Target, an SGNH hydrolase domain-containing protein from the Enterobacter cloacae complex: MITVNQEKLDIVAAMKPQRVVITWMMTGVNSIQIPQEAVAGILDTINLIKRVSPESKIIVIGPVPQWKQNLVAVMLKYWDEFHTYPPKYMDFELDKSMFTWDEALKSGLEPHGVKYISALNEMCNEQGCITRVGDGVKDLSAADWGHLTPASSAYLVDKIKGQLLN

Starting binder, a 64-residue minibinder: MSKKYDAVILGNDYDYILINDEAFNTLDKKIKEAILKSIIKSDSIELQLAKAILKMIKKAEKEE

The binder's first strand pairs with the target strand running from Arg19 to Thr23. On one side, the binder covers the target helix bearing Lys8, Ile11 and Met15. On the other, its third helix lies along target Ser153, Val157 and Leu164. All structures and binding effects reported here are computed, not measured.

## Mutant 1: Q48N

Gln48, in the binder's third helix, rests against target Pro150. Q48N is predicted to increase affinity over the starting design and becomes the parent sequence. Asn48 keeps that contact, adds target Thr149 and hydrogen-bonds to the backbone of target Leu148. The shorter amide probably fits this loop better.

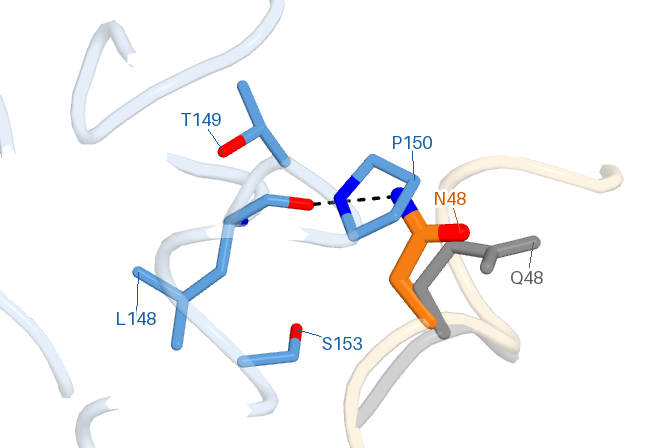
Q48N beside target Leu148, Thr149 and Pro150, with the old side chain gray, the new one orange and target residues blue. The close-ups each come from a single predicted structure, whose polar contacts are dashed; the text follows the consensus of the predictions, so the two can differ.

## Mutant 2: N12Y/Y14N/D15Q/L49T

Binder Asn12 contacts target Met25, Tyr14 covers target Ile2 to Val4 and bonds to Thr45, Asp15 grazes target Lys8, and Leu49 meets target Thr23, Ser153 and Leu156. The mutant is expected to weaken binding greatly. Tyr12 reaches target Ile2 and Trp24, and Asn14 and Thr49 form hydrogen bonds, but these may not repay the nonpolar contact lost at 14 and 49.

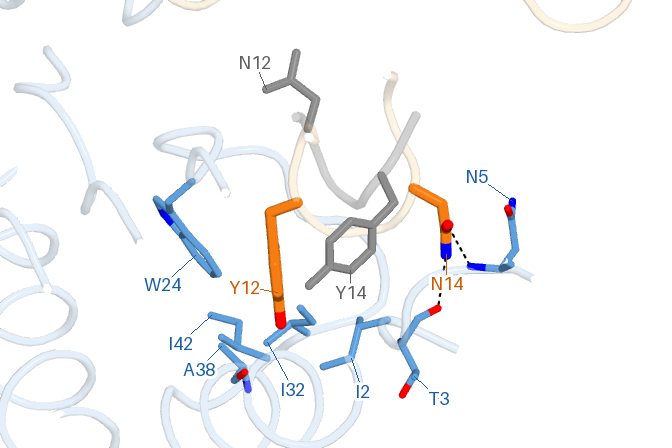
Y14N and N12Y near target Ile2, Thr3, Asn5 and Trp24.

## Mutant 3: K3W/L10F

Binder Lys3 has no steady target contact, and Leu10, in the first strand, skims target Thr23. The predicted effect on binding is a loss. Trp3 only brushes target Gln18, while Phe10 meets target Val4, Lys8, Val12 and Val20. Binder Tyr14 loses its bond to target Thr45, so the new ring may disturb its neighbours.

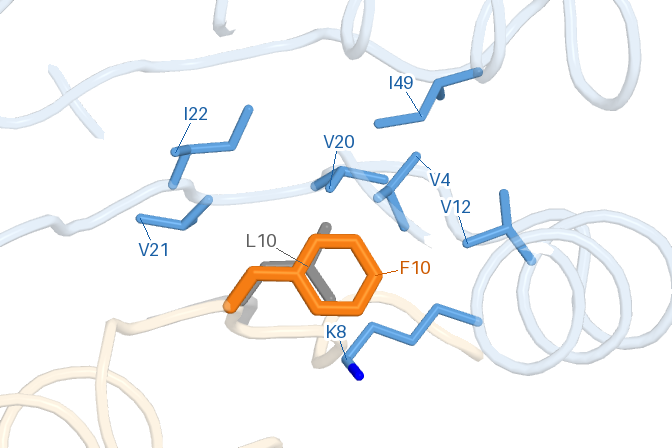
L10F among target Val4, Lys8, Val12 and Val20.

## Mutant 4: N12I/Y14E

In the loop after the binder's first strand, Asn12 touches target Met25, and Tyr14 lies against target Ile2 to Val4 and Thr45. The modelled binder is much tighter, and both substitutions enter the parent sequence. Ile12 settles against target Ile2, Ile22 and Trp24. Glu14 faces target Met25 and Thr27 and hydrogen-bonds to His147. The rearranged loop appears to match a nonpolar side chain to a hydrophobic patch and a carboxylate to a polar partner, though their contributions are not separated.

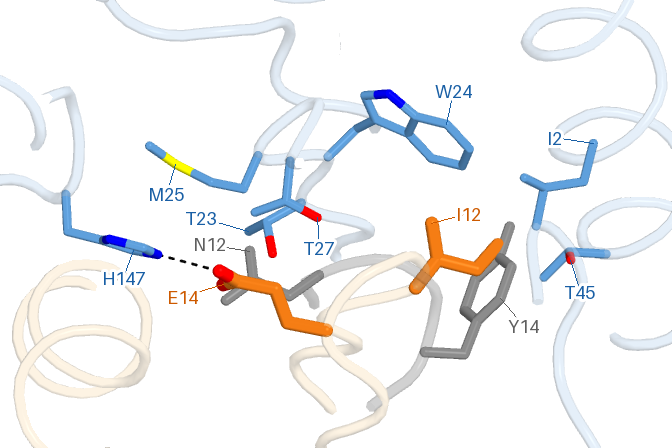
Y14E and N12I near target Ile2, Trp24, Met25 and His147, with the old binder laid onto the new pose.

## Mutant 5: D13G

Binder Asp13 contacts target Trp24 and Met25 and hydrogen-bonds to the target backbone from Met25 to Thr27. With D13G, the predicted grip loosens. Gly13 makes a backbone bond to target Met1 instead, which probably cannot replace the carboxylate's anchoring.

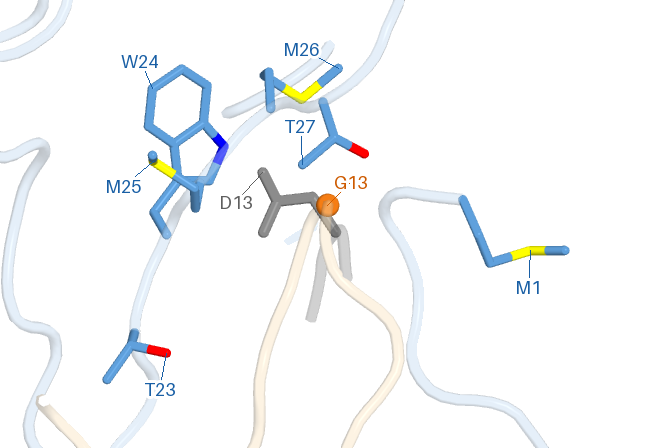
D13G near target Met1 and Trp24 to Thr27.

## Mutant 6: V8L

Binder Val8 pairs with the backbone of target Arg19 and Val21 and contacts Val12, Met15 and Pro17. Computed affinity decreases with V8L. Leu8 keeps the same partners, but binder Leu10 loses its contact with target Val20 and a hydrogen bond to Thr23. The larger side chain may shift the strand in this background.

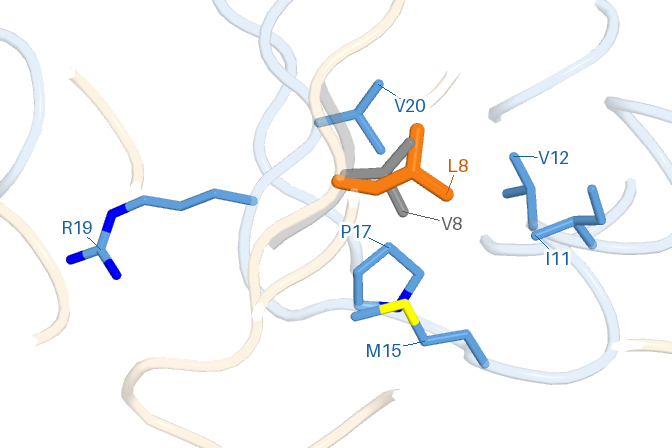
V8L beside target Val12, Met15 and Pro17.

## Mutant 7: K3R/L49A

Binder Lys3 grazes target Gln18, while Leu49 contacts target Leu156 and makes a backbone hydrogen bond to Ser153. The pair is expected to weaken binding sharply. The binder cannot be placed reliably, so its contacts are unknown. Lost hydrophobic bulk at 49 is a plausible cause, consistent with mutant 2.

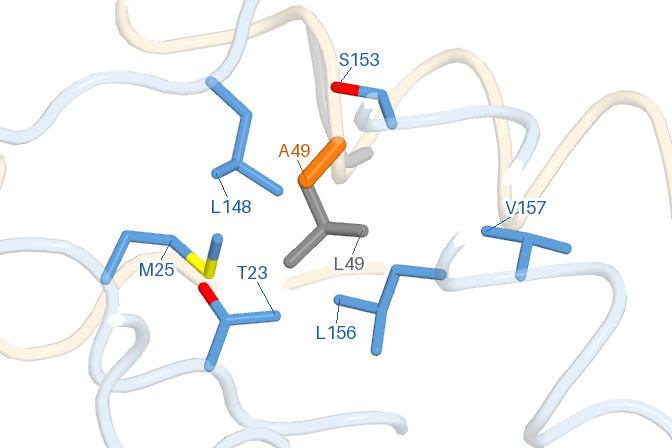
L49A near target Thr23, Ser153 and Leu156.

## Mutant 8: A7N/E14A/N20R/A60M

Binder Ala7 and Asn20 lightly touch target Met15, Glu14 bonds to target His147, and Ala60 meets target Leu165. The prediction is a large loss. The pose shifts, and Asn7, Arg20 and Met60 gain little. Ala14 cannot keep the His147 bond, which may account for part of the decline.

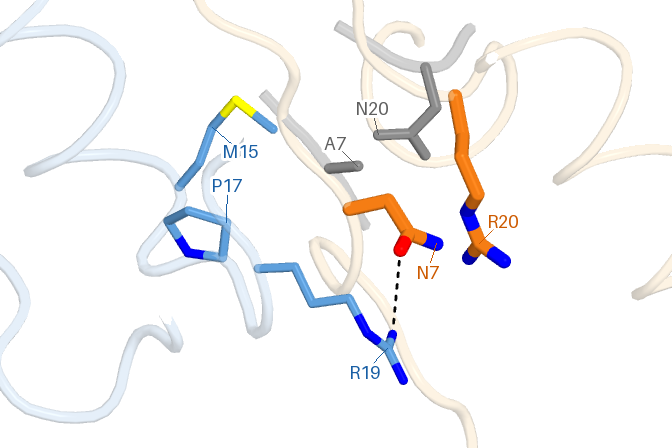
A7N and N20R near target Met15, Pro17 and Arg19.

## Mutant 9: K4G/I12G

Binder Lys4 makes a backbone hydrogen bond to target Arg19, and Ile12 lies against target Ile2, Ile22 and Trp24. The modelled binder is far looser than the parent sequence. Both glycines make only glancing contact. Emptying the hydrophobic patch at 12 is the likelier cause, and added flexibility may contribute.

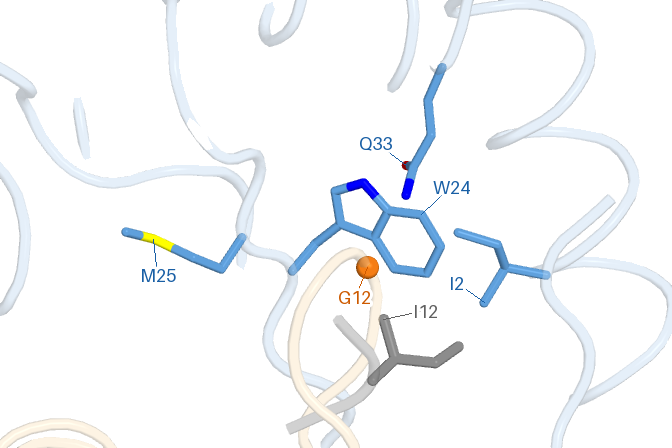
I12G near target Ile2, Trp24 and Met25, with the old binder laid onto the new pose.

## Mutant 10: I17A/A34L/I45N/A60E

Binder Ile17 contacts target Lys8 and Ile11, Ala34 meets target Glu7, Ile45 lies on target Ala143, Asp144 and His147, and Ala60 touches target Leu165. The predicted grip loosens considerably. Leu34 gains target Ile11 and Glu60 forms a salt bridge with target Lys161, but Ala17 loses Ile11 and Asn45 retains only Ala143. The lost packing may outweigh the gains.

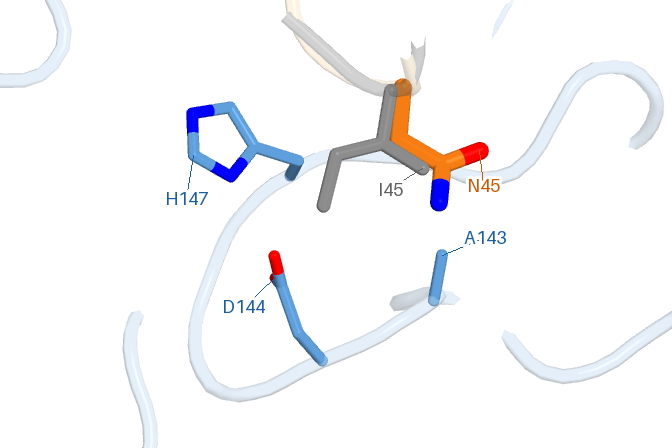
I45N beside target Ala143, Asp144 and His147.

## Mutant 11: A23Q

Ala23, in the binder's first helix, contacts target Met15. Computed affinity falls steeply with A23Q. Gln23 still touches Met15, but binder Asp6 loses it, along with a backbone pairing to target Gln18. The longer, polar side chain probably crowds this nonpolar spot.

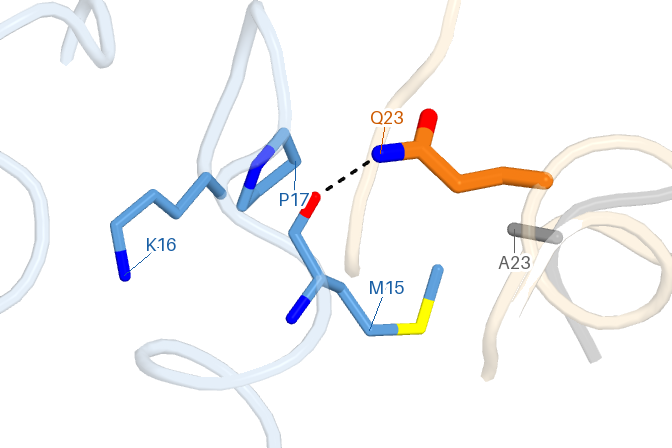
A23Q near target Met15, Lys16 and Pro17.

## Mutant 12: K3V/D13H

Binder Lys3 skims target Gln18, and Asp13 bonds to the target backbone from Met25 to Thr27. The mutant is expected to bind much more weakly. Val3 has no steady partner, and His13 merely brushes the target loop. As with glycine, losing the aspartate's hydrogen bonds is the likely cost.

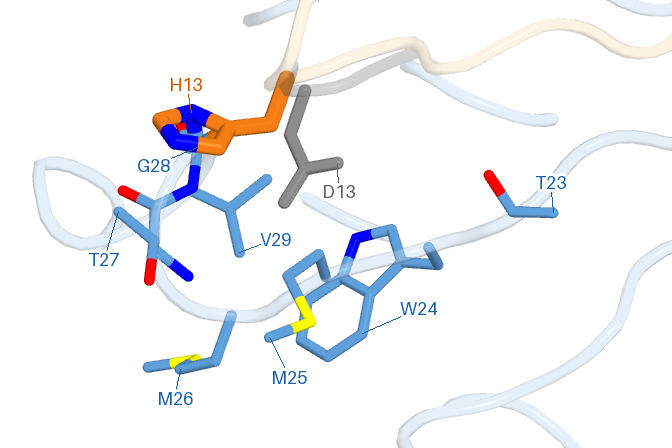
D13H beside target Met25, Thr27 and Val29.

## Mutant 13: D6R/Y16R

Binder Asp6 contacts target Met15 and Pro17 and pairs with the backbone of Gln18 and Arg19. Binder Tyr16 hydrogen-bonds to target Thr23. The predicted outcome is a large loss. No dependable placement emerges to explain it, although Arg6 would bring positive charge near target Arg19.

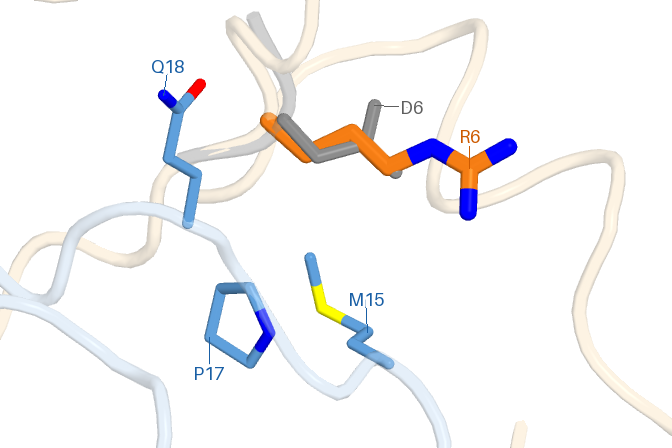
D6R near target Met15, Pro17 and Gln18.

## Mutant 14: A7V/V8L/I45N/E46G

Binder Ala7 grazes target Met15, Pro17 and Arg19, and Val8 contacts target Val12, Met15 and Pro17. Binder Ile45 lies on target Ala143, Asp144 and His147, and Glu46 also touches His147. The modelled binder is tighter and becomes the parent sequence.

Val7 rests against target Arg19, Leu8 keeps its partners, Asn45 retains Ala143 and His147, and Gly46 nearly leaves the interface. Binder Leu27 and Ile31 gain contacts along the target helix bearing Met15. Because V8L alone is unfavorable, the benefit probably comes from the other substitutions or their combination.

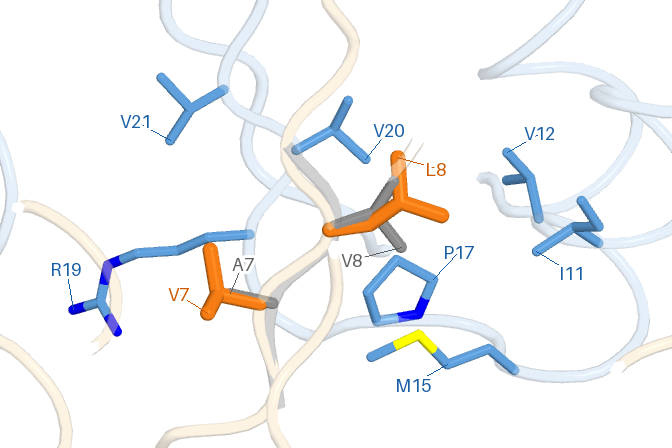
V8L and A7V near target Val12, Met15, Pro17 and Arg19.

## Mutant 15: E14Q

Binder Glu14 contacts target Met25 and hydrogen-bonds to His147. With E14Q, the predicted grip loosens. Gln14 keeps only a faint contact with His147. The two side chains are similar in size, which suggests that the carboxylate itself matters.

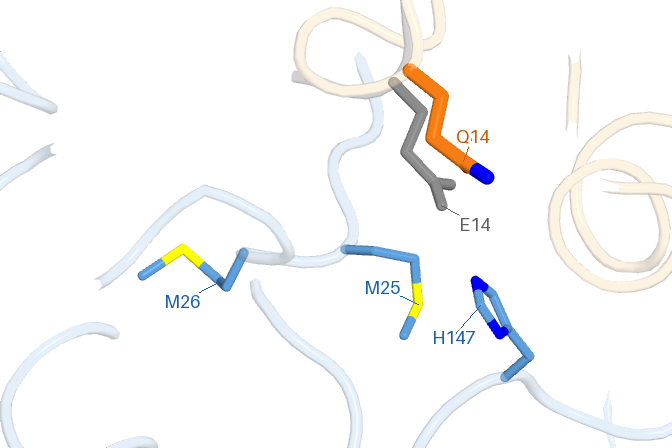
E14Q near target Met25, Met26 and His147.

## Mutant 16: K3A/I9Y/L10Y/D15E

Binder Lys3 grazes target Gln18, and Ile9 skims target Val21 and Thr23. Binder Leu10 pairs with the backbone of those two residues and contacts target Ile22, while Asp15 forms a salt bridge with target Lys8. Computed affinity decreases greatly. The pose is too uncertain to show why, but adjacent tyrosines may overfill the strand interface.

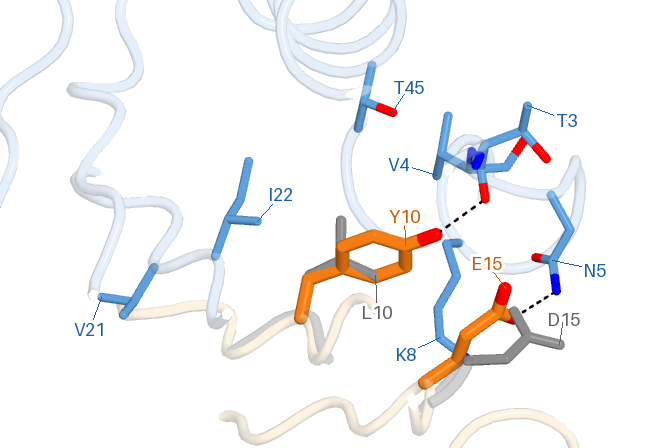
L10Y and D15E near target Lys8, Val21 and Ile22.

## Final design and target preferences

The best design is mutant 14, which carries A7V/V8L/N12I/Y14E/I45N/E46G/Q48N. It has a confidently modelled interface and is predicted to bind far better than the starting design.

Final sequence: MSKKYDVLILGIDEDYILINDEAFNTLDKKIKEAILKSIIKSDSNGLNLAKAILKMIKKAEKEE

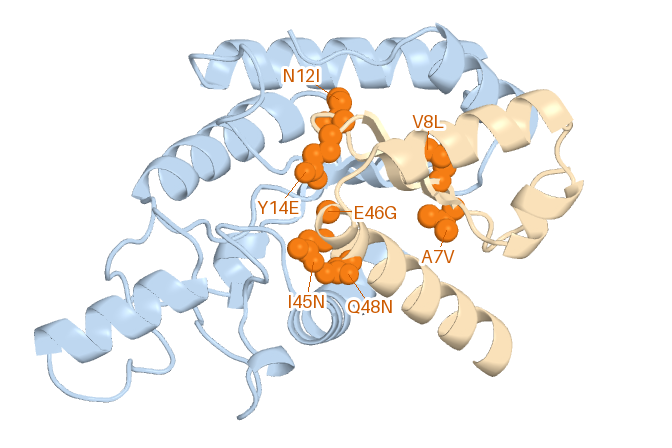
The final complex, with the target pale blue, the binder pale orange and side chains that differ from the start as orange spheres.

The predictions favor a binder whose residues 6, 8 and 10 pair with the target backbone between Gln18 and Thr23, with aliphatic side chains at 8 and 10. The following loop does best with Ile12 against target Ile2, Ile22 and Trp24, Asp13 bonding to the backbone of target Met25 and Met26, and Glu14 bonding to target His147. Binder Asp15 adds a salt bridge to target Lys8.

On one flank, nonpolar binder residues 17, 19, 27, 31 and 35 cover target Ile11 and Met15, with a small alanine favored at 23. On the other, binder Asn48 supplies a short amide for the backbone of target Leu148, while Leu49, Ala52, Ile53 and Met56 cover the target surface from Ser153 to Leu165.

Single substitutions argue against removing the carboxylate at binder position 13 or 14 and against glutamine at 23. Less directly, combined mutants disfavor aromatic rings at 10, glycine at 12, smaller residues at 17 or 49, and arginines at 6 and 16. Leucine at 8 is favored only alongside the other substitutions of mutant 14.